# Side-chain substitutions in an antibody Fv designed against a Burkholderia DUF2528 protein

The target is a DUF2528 family protein from Burkholderia, and the sequence used here may represent one domain of it.

Target sequence: MKKIYELTYADGYRMKVEIDHSIMTDEQLHEINSFWGGAASRAARDGVLNAVLMMFCTTFMDACIEFMDPVAAFDKGDIEGWPPISGTHGIRVVDFEPFDFEPENVDVREVM

The binder is an antibody Fv with a heavy chain (HC) and a light chain (LC).

Starting design: VH: EVQLQQSGAELVKPGASVKLSCKASGYTSTYVYIHWVKQRPGRGLEWIGRINLNSGSTKYNEKFKSKATLTVDKPSSTAYMQLSSLTSEDSAVYYCARTEFLLTTKLEYWGQGTTLTVSS VL: QAVVTQESALTTSPGETVTLTCRSSTGAVTLAHLANWVQEKPDHLFTGLIGGTSNRVPGVPARFSGSLIGNKAALTITGAQTEDEAIYFCALFSDGIFVFGGGTKLTVL

Predicted structure:
């Protein structure tokens, strides 16, 4: 069954992903989680689904910094350890906030 | 049809190096890994390491880090394993096996094996 | 590094159900180990049977199934056939590496 998850990093970076649990089974989630070190502790602490989604959000944010088209980067296989994210492997990015990475948004304040 | 074609048997002297090959034919993708496995009689199978055929990214069993070097030639879909400073302990049959990362990692296709004999 | 342990040998008969097991020295085998089962037939003929604990390689007969039983990975052959006589290896995957068991020699009489 497909379910949509909203992922929020800290102060408001938001994205939505759809997980097709008929494709992205617990076995598939463990395959992704186990690719990376620390898999057992992440799964024990957060559950395997949340472990994968939490890592996905930060990986996607990094891809937004590194690539003009982060979705295409995943779909071309440029992001090792992650499937395509257009839905064919049970994960689809539904919506994501673009990074507003402009110098004009920096406030400068002198401190002691 | 996916097939893994390994290079022929090698007879080499101690102290030499050898480069074994594994050519993957059929479907390939950015998610395909070639694994290398050592078999000696009565000693089962030992996993040496893996390499991504697209990126060249490697992972090694710590036991083999100083012995084996994995590389790829992406245009030919050929993975290589160089074994250095050969001793009689390196005499074995070496296999390559293919996995595709994502959804299910399965060691489903295996090469025919390459026999390496290290003899003075 | 973990030691992966299998029965050294098992004997069965055609039509019988037989279960091979795979245990890890570090603790219970779980879905996180992505257990693989590989068959070796004479003259170094290796083929994959199962990966991800229970996912059958396409073309592998349905009589082969993978599961977790207790703290172990298991390969069950339901209705063994004479051509199933072979050596069966399990391999456990975690943190990007495989560790193989010693193999189980299955004899079908």
């Amino acid at each position: 069954m497909k379910k949509i998850y909203e992922l929020t990093y800290a102060d408001g970076y938001r994205m939505k992903v759809e997980i097709d649990h008929s494709i992205m089974t617990d076995e598939q989630l463990h395959e992704i989680n186990s690719f990376w070190g620390g898999a057992a502790s992440r799964a024990a602490r957060d559950g395997v689904l949340n472990a994968v989604l939490m890592m996905f959000c930060t990986t996607f944010m990094d891809a937004c910094i590194e690539f003009m088209d982060p979705v295409a980067a995943f779909d071309k296989g440029d992001i090792e350890g992650w499937p395509p994210i257009s839905g064919t492997h049970g994960i689809r990015v539904v919506d994501f906030e673009p990074f507003d990475f402009e110098p004009e948004n920096v406030d400068v304040r002198e401190v002691m | 049809e996916v097939q893994l074609q390994q290079s022929g048997a090698e007879l080499v002297k101690p102290g030499a190096s050898v480069k074994l090959s594994c050519k993957a034919s059929g479907y390939t993708s950015t998610y395909v890994y070639i694994h290398w496995v050592k078999q000696r009689p009565g000693r089962g199978l030992e996993w040496i390491g893996r390499i991504n055929l697209n990126s060249g990214s490697t992972k090694y069993n710590e036991k083999f880090k100083s012995k084996a070097t994995l590389t790829v030639d992406k245009p030919s879909s050929t993975a290589y394993m160089q074994l250095s400073s050969l001793t009689s302990e390196d005499s074995a049959v070496y296999y390559c096996a293919r996995t595709e990362f994502l959804l299910t990692t399965k060691l489903e296709y295996w090469g025919q094996g390459t026999t390496l004999t290290v003899s003075s | 590094q973990a030691v992966v342990t299998q029965e050294s040998a098992l004997t069965t008969s055609p039509g019988e159900t037989v279960t091979l097991t795979c245990r890890s020295s570090t603790g219970a085998v779980t879905l996180a180990h992505l257990a693989n089962w590989v068959q070796e037939k004479p003259d170094h003929l290796f083929t994959g049977l199962i990966g991800g604990t229970s996912n059958r390689v396409p073309g592998v007969p349905a009589r082969f199934s993978g599961s977790l039983i207790g703290n172990k990975a298991a390969l069950t052959i339901t209705g063994a056939q004479t051509e199933d006589e072979a050596i069966y290896f399990c391999a456990l995957f975690s943190d990007g590496i495989f560790v193989f068991g010693g193999g189980t020699k299955l004899t079908v009489l």

The site includes a helical stretch from E27 to F35, a short loop from W36 to G38, and the helical residues A39, A40 and A43. Beside these lie F74 and the loop residues G77, E80 to P84, and H89.

No binding is measured here; all structures and outcomes are computed predictions. Numbering is sequential along each chain and follows no antibody scheme. Binder residues carry HC or LC, and residues without a prefix belong to the target. Each trial is compared with the parent sequence, the best design up to that point.

## Trial 1: HC Y31Q/T105P

Can you tell me whether HC Y31Q/T105P improves or worsens predicted binding to the target?

Result: It worsens predicted binding, and the starting design remains the parent sequence. In CDR-H1, HC Y31 rests against G77 and P84, whereas glutamine hydrogen-bonds to the backbone of G81 and W82. In CDR-H3, HC T105 hydrogen-bonds to E31 through its backbone and side chain. Proline, with neither an amide hydrogen nor a hydroxyl, merely leans on E31, and HC T104 also loses its backbone bond to Q28. Either substitution could be responsible.

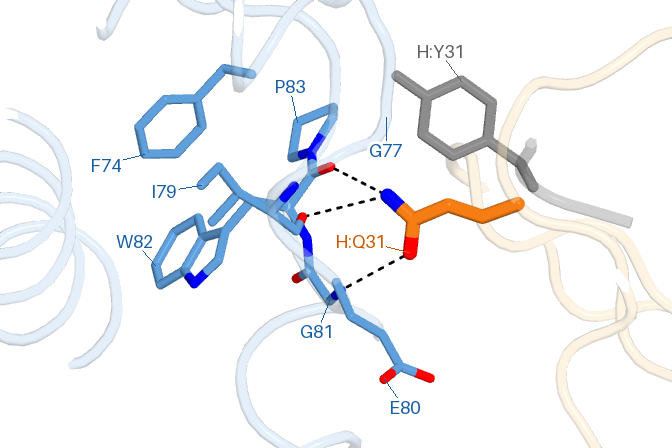
HC Y31Q is shown with target residues G77, G81 and W82, with the old side chain gray, the new one orange and the target's residues blue. Throughout, dashed lines are the polar contacts of just the one model drawn; some don't hold up in repeat predictions, and the text doesn't count them.

## Trial 2: HC T104I

Does the HC T104I variant enhance predicted binding to the target?

Result: Yes, it greatly enhances predicted binding and joins the parent sequence. Threonine at this CDR-H3 position makes backbone and side-chain hydrogen bonds to Q28. Isoleucine gives these up and lies against E27, Q28 and E31. Even polar residues have nonpolar methylene groups, and covering them probably pays better than the lost bonds.

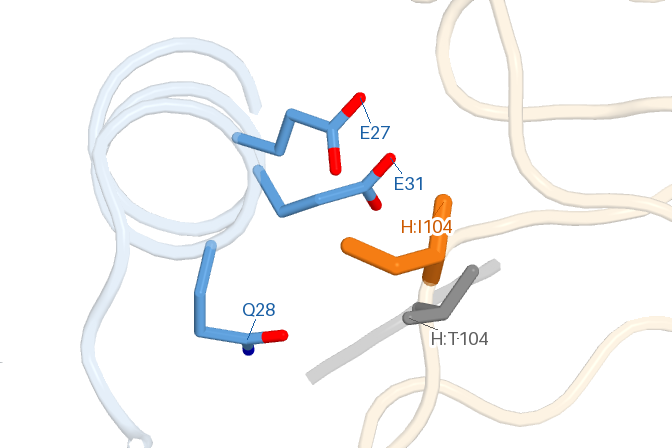
HC T104I is shown with target residues E27, Q28 and E31.

## Trial 3: LC L34N

After LC L34N, is the binder expected to bind the target more or less avidly?

Result: Much less avidly, the prediction suggests, so leucine stays. In CDR-L1, LC L34 fits against H30, E31 and S34 along the helix. Asparagine keeps only a hydrogen bond to E31, which seems a poor exchange for that broad nonpolar contact.

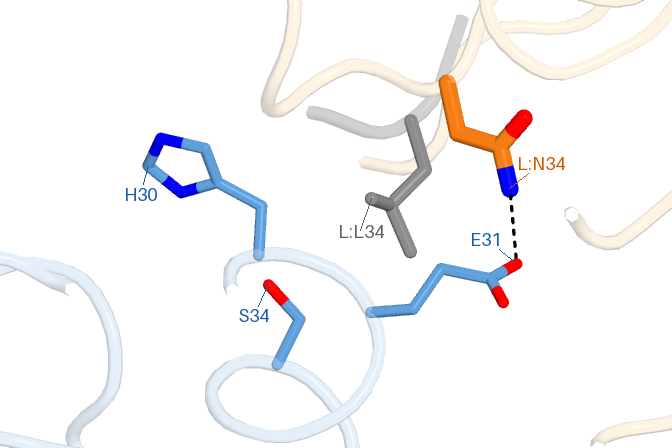
LC L34N is shown with target residues H30, E31 and S34.

## Trial 4: HC Y31N

Can you tell me whether HC Y31N improves or worsens modelled binding?

Result: It worsens modelled binding and is dropped. In the current parent sequence, HC Y31 touches G77 and hydrogen-bonds to its backbone. Asparagine makes no lasting target contact, and LC L34 slips off S34. Together with the glutamine in trial 1, this suggests that an amide replaces the tyrosine ring poorly.

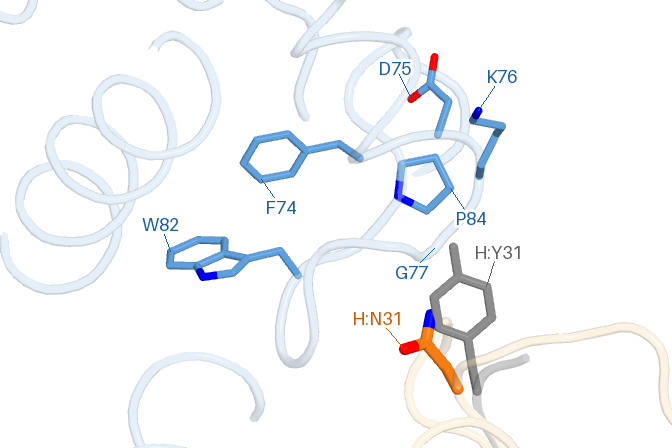
HC Y31N is shown with target residues K76, G77 and P84.

## Trial 5: LC L34I/F93Y

Does the LC L34I/F93Y variant enhance binding in the prediction?

Result: No, it sharply reduces predicted binding, and neither substitution is kept. Isoleucine at LC 34 retains E31 and S34 but loses H30. In CDR-L3, tyrosine at LC 93 touches S34 just as phenylalanine does. Asparagine at LC 34 also loses H30, so leucine's shape may matter, although the added hydroxyl at LC 93 could share the blame.

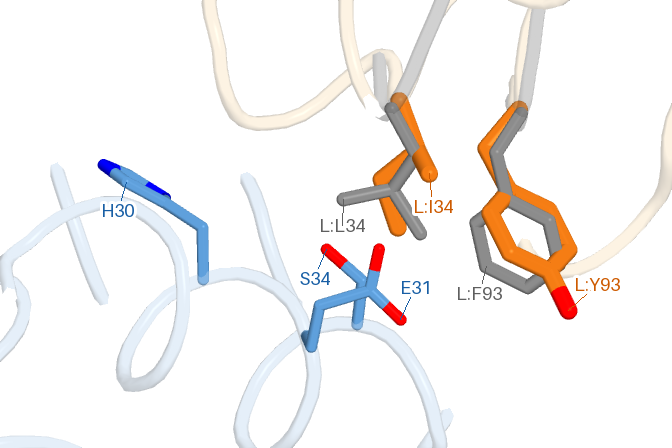
LC L34I/F93Y is shown with target residues H30, E31 and S34.

## Trial 6: HC Y33L

After HC Y33L, is the binder predicted to bind more or less avidly?

Result: Less avidly, by the prediction, so tyrosine stays. HC Y33 in CDR-H1 sits against F35 and hydrogen-bonds to E80. Leucine only grazes F35 and has no hydroxyl to offer E80. HC F101 gains contact with E80, but this apparently does not compensate.

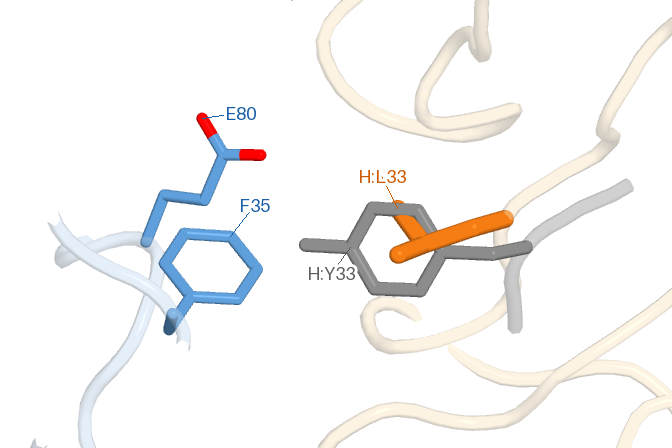
HC Y33L is shown with target residues F35 and E80.

## Trial 7: LC A32V

Can you tell me whether LC A32V improves or worsens computed binding?

Result: It improves computed binding and is carried forward. Valine keeps this CDR-L1 position's backbone hydrogen bond to S34 and trades contact with H30 for contact with A40. LC D95 gains a backbone-to-backbone bond with S34 and touches G37, while HC N52 gains a hydrogen bond to E80. LC F93 leaves S34. The larger nonpolar side chain plausibly fills space beside A40 and helps seat the neighboring loops.

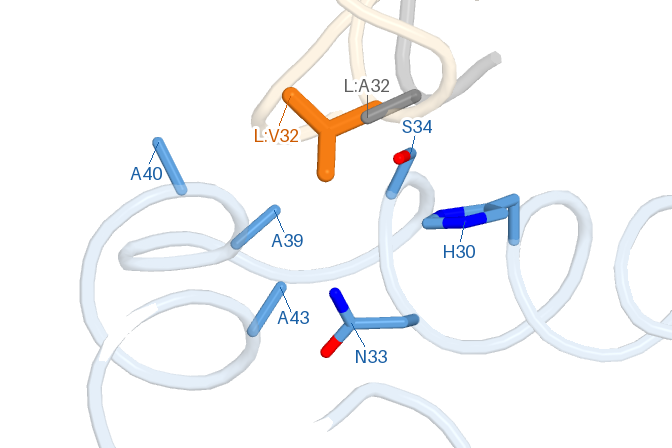
LC A32V is shown with target residues H30, S34, A39 and A40.

## Trial 8: HC L102Y/L103K

Does the HC L102Y/L103K variant enhance modelled binding?

Result: No, it greatly reduces modelled binding and is discarded. In CDR-H3, tyrosine at HC 102 keeps leucine's contacts with P83 and H89 and adds a hydrogen bond to H89. Its backbone still bonds to Q28 but no longer to E31. HC 103 is marginal to the interface as either leucine or lysine.

HC Y31 gains contacts with K76 and G77, but HC F101 comes away from E31, I32 and F35. That displacement may explain the loss, though it cannot be assigned to one substitution.

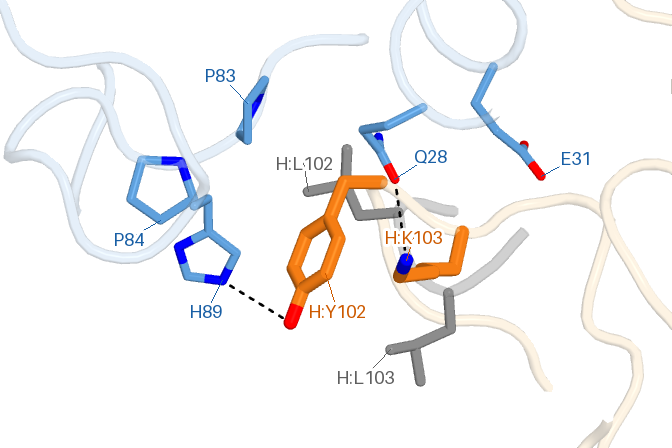
HC L102Y/L103K is shown with target residues Q28, E31, P83 and H89.

## Trial 9: HC T105R

After HC T105R, is the binder expected to bind more or less avidly?

Result: Far less avidly, according to the prediction, so threonine stays. Arginine keeps the backbone bond to E31 and replaces the hydroxyl's bond with a salt bridge and side-chain contact. Small contacts appear elsewhere, but HC R50 leaves F35, HC N52 loses its bond to E80, and HC L102 loses its backbone bond to E31. Threonine's compact hydroxyl-bearing side chain probably fits the surrounding network better than a long charged one.

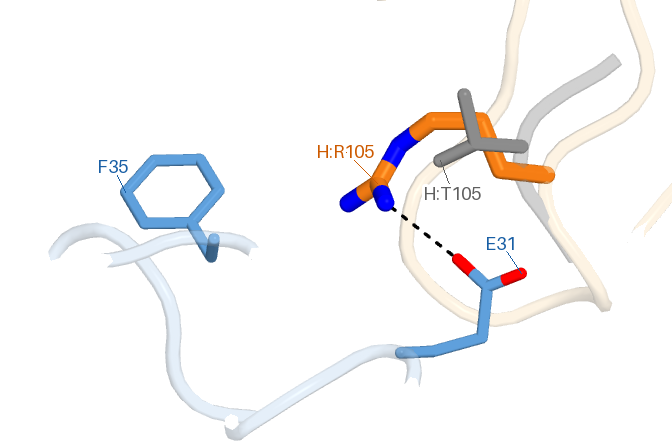
HC T105R is shown with target residues E31 and F35.

## Trial 10: LC D95V

Can you tell me whether LC D95V improves or worsens predicted binding?

Result: It worsens predicted binding greatly and is not kept. LC D95 in CDR-L3 pairs backbones with S34, touches G37 and hydrogen-bonds to the backbone of G38 and A39. A carboxylate suits exposed backbone amides, whereas valine's side chain cannot accept their hydrogen bonds. Valine holds no stable contact, and LC G96 loses its backbone bonds to S34 and F35. New contacts from LC S54 to E27 and LC F93 to S34 seem insufficient.

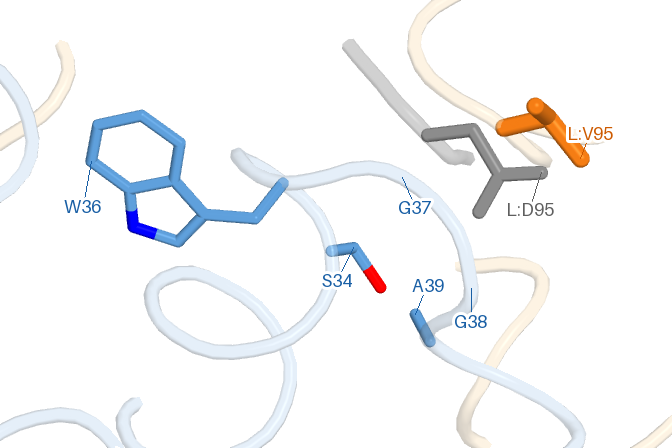
LC D95V is shown with target residues S34, G37, G38 and A39.

## Trial 11: HC F101L

Does the HC F101L variant enhance computed binding?

Result: No, it reduces computed binding by a wide margin, so phenylalanine stays. This CDR-H3 ring nestles among E31, I32, F35, G81 and W82, linking the target's helix and loop. Leucine makes no persistent contact, probably because it is too small and lacks a flat aromatic face. The surrounding contacts rearrange: HC R50 gains a salt bridge to E80, but HC L102 and HC T105 lose their backbone bonds to E31.

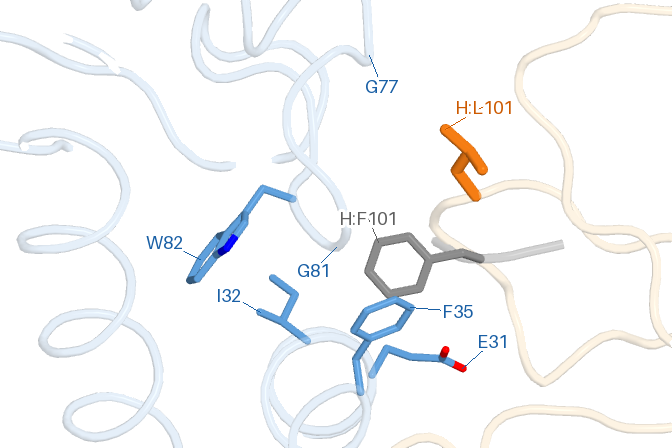
HC F101L is shown with target residues E31, I32, F35, G81 and W82.

## Trial 12: HC S57N/LC S94T

After HC S57N/LC S94T, is the binder predicted to bind more or less avidly?

Result: More avidly, the prediction suggests, and both substitutions enter the parent sequence. In CDR-H2, serine at HC 57 only brushes E80, while asparagine settles against it, as HC N52 now does too. In CDR-L3, LC 94 remains at the fringe of S34 and A39. Closer contact around E80 is a plausible explanation, but neither substitution is tested alone.

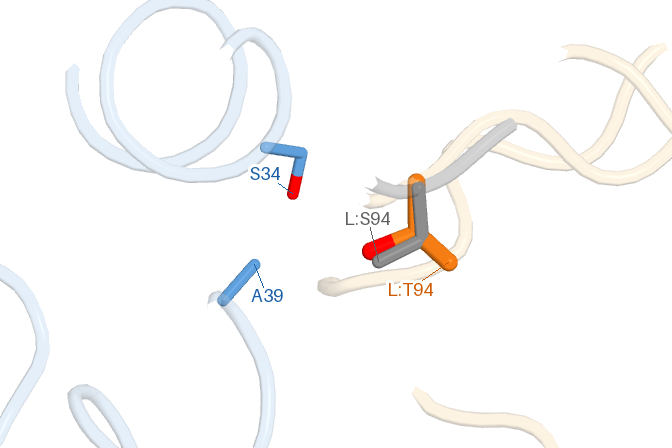
LC S94T is shown with target residues S34 and A39.

## Trial 13: HC Y33V

Can you tell me whether HC Y33V improves or worsens modelled binding?

Result: It worsens modelled binding substantially and is dropped. Valine loses tyrosine's hold on F35 and E80. HC N52 and HC S55 also lose their bonds to E80, although HC N57 gains one. As with leucine in trial 6, an aliphatic side chain seems unable to replace the combination of ring and hydroxyl.

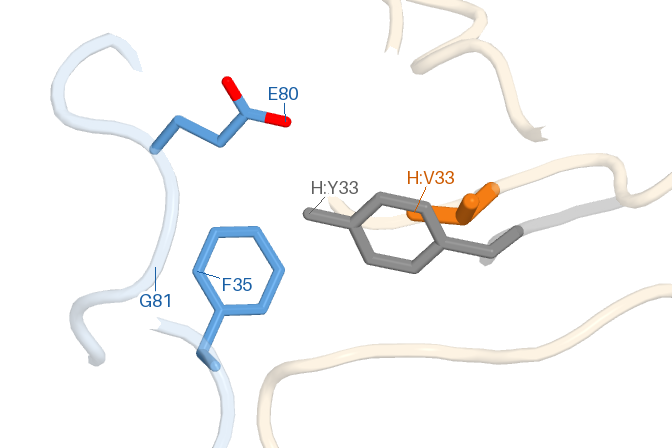
HC Y33V is shown with target residues F35, E80 and G81.

## Trial 14: HC T105K/LC N55K

Does the HC T105K/LC N55K variant enhance predicted binding?

Result: No, it strongly reduces predicted binding, and the parent sequence is unchanged. Lysine at HC 105 keeps the backbone bond to E31 and forms a salt bridge in place of the hydroxyl's bond. In CDR-L2, lysine at LC 55 touches E27 but loses asparagine's hydrogen bond to it. HC F101 and the HC L102 backbone both let go of E31. The effects cannot be separated, but the pattern echoes trial 9: opposite charges do not guarantee a better fit.

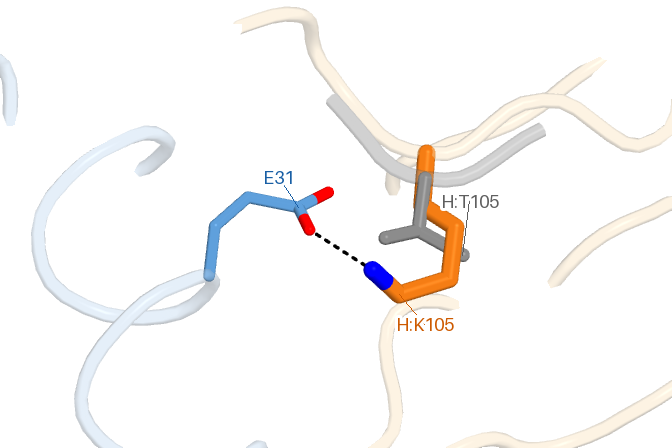
HC T105K is shown with target residue E31.

## Trial 15: LC L31D

After LC L31D, is the binder expected to bind more or less avidly?

Result: Less avidly, in the prediction, so leucine stays. Both side chains at this CDR-L1 position lie against H30, so the contacts do not explain the difference. One possibility is that partly burying a carboxylate costs more than burying leucine.

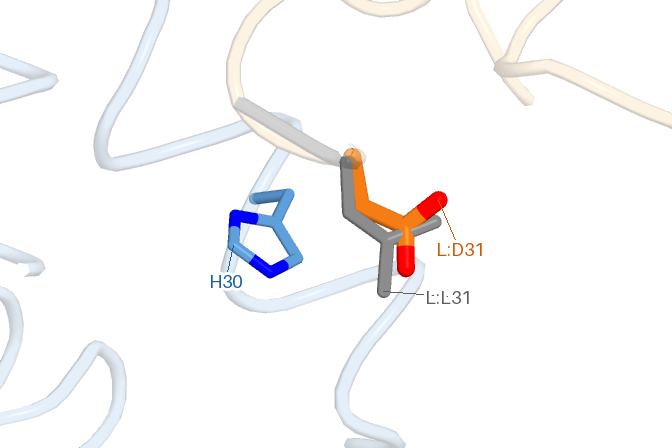
LC L31D is shown with target residue H30.

## Trial 16: LC D95I

Can you tell me whether LC D95I improves or worsens computed binding?

Result: It worsens computed binding greatly and is discarded. Isoleucine, like valine, keeps none of aspartate's contacts with S34, G37, G38 and A39. LC F93 shifts from F35 to S34, and HC L102 loses its backbone bonds to Q28 and E31. This supports the inference that the target's loop needs a hydrogen-bond acceptor here.

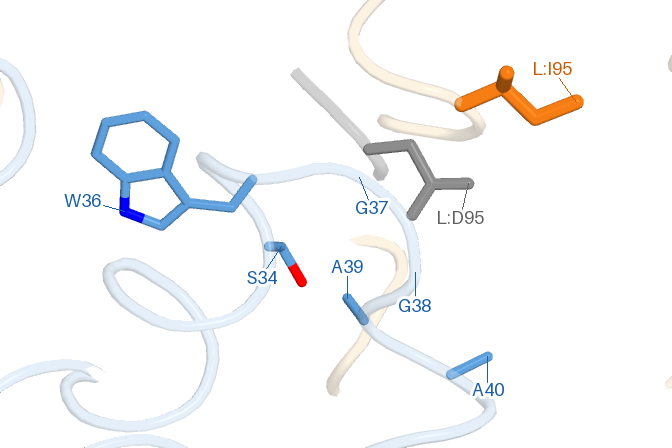
LC D95I is shown with target residues S34, G37, G38 and A39.

## Trial 17: HC N57G/LC D95I

Does the HC N57G/LC D95I variant enhance modelled binding?

Result: No, it greatly reduces modelled binding, and neither substitution is kept. The complex cannot be placed reliably, so its new contacts are unknown. Glycine removes the side chain that meets E80, and isoleucine removes the carboxylate that bonds to G38 and A39. Since LC D95I alone causes a large predicted loss, this trial says little about HC N57G.

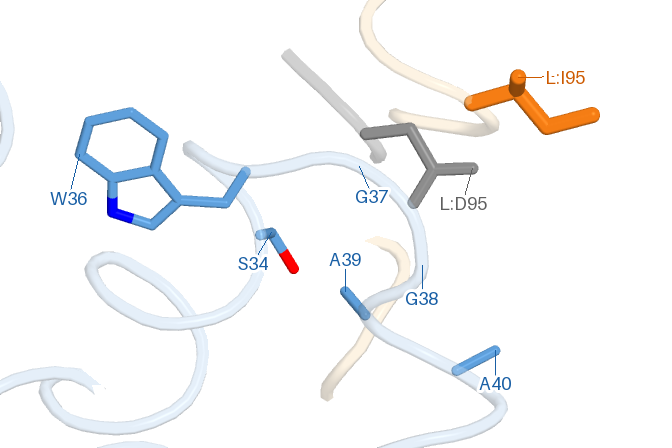
LC D95I is shown with target residues S34, G37, G38 and A39.

## The resulting design

The best design overall comes from trial 12 and carries HC S57N/T104I and LC A32V/S94T. It is predicted to bind far better than the starting design, and its interface is modelled with confidence.

Final sequence: VH: EVQLQQSGAELVKPGASVKLSCKASGYTSTYVYIHWVKQRPGRGLEWIGRINLNSGNTKYNEKFKSKATLTVDKPSSTAYMQLSSLTSEDSAVYYCARTEFLLITKLEYWGQGTTLTVSS VL: QAVVTQESALTTSPGETVTLTCRSSTGAVTLVHLANWVQEKPDHLFTGLIGGTSNRVPGVPARFSGSLIGNKAALTITGAQTEDEAIYFCALFTDGIFVFGGGTKLTVL

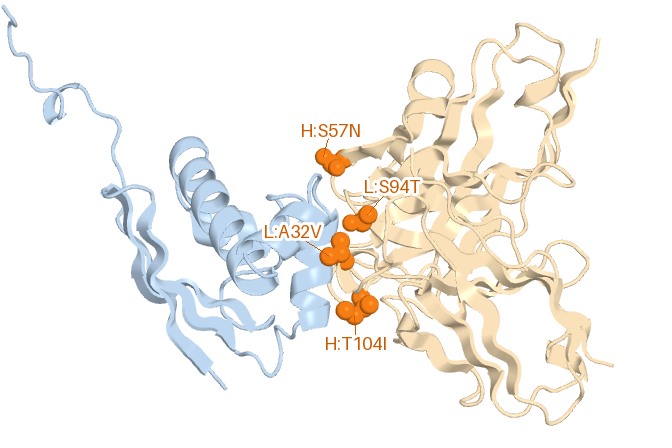
The whole final complex is shown with the target pale blue, the binder pale orange and the side chains that differ from the start as orange spheres.

## What this target wants from a binder

The predictions favor aromatic side chains around F35: phenylalanine at HC 101 to span the helix and the G81–W82 loop, and tyrosine at HC 33 to reach both F35 and E80. HC N52, HC S55 and HC N57 complete a polar cluster around E80, and tyrosine is preferred at HC 31, near G77 and P84.

Along the helices, they favor well-fitted nonpolar residues: isoleucine at HC 104 against E27 and Q28, leucines at LC 31 and LC 34 against H30, and valine at LC 32 against A39 and A40. Hydrogen bonds are favored from compact polar residues, especially HC T105 at E31 and LC D95 at the backbone of G38 and A39. Backbone bonds from HC L102 and LC G96 support this arrangement.

The predictions argue against aliphatic replacements for HC Y33, HC F101 or LC D95, against asparagine at LC 34 or aspartate at LC 31, and against long basic side chains at HC 105, even when these form a salt bridge with E31.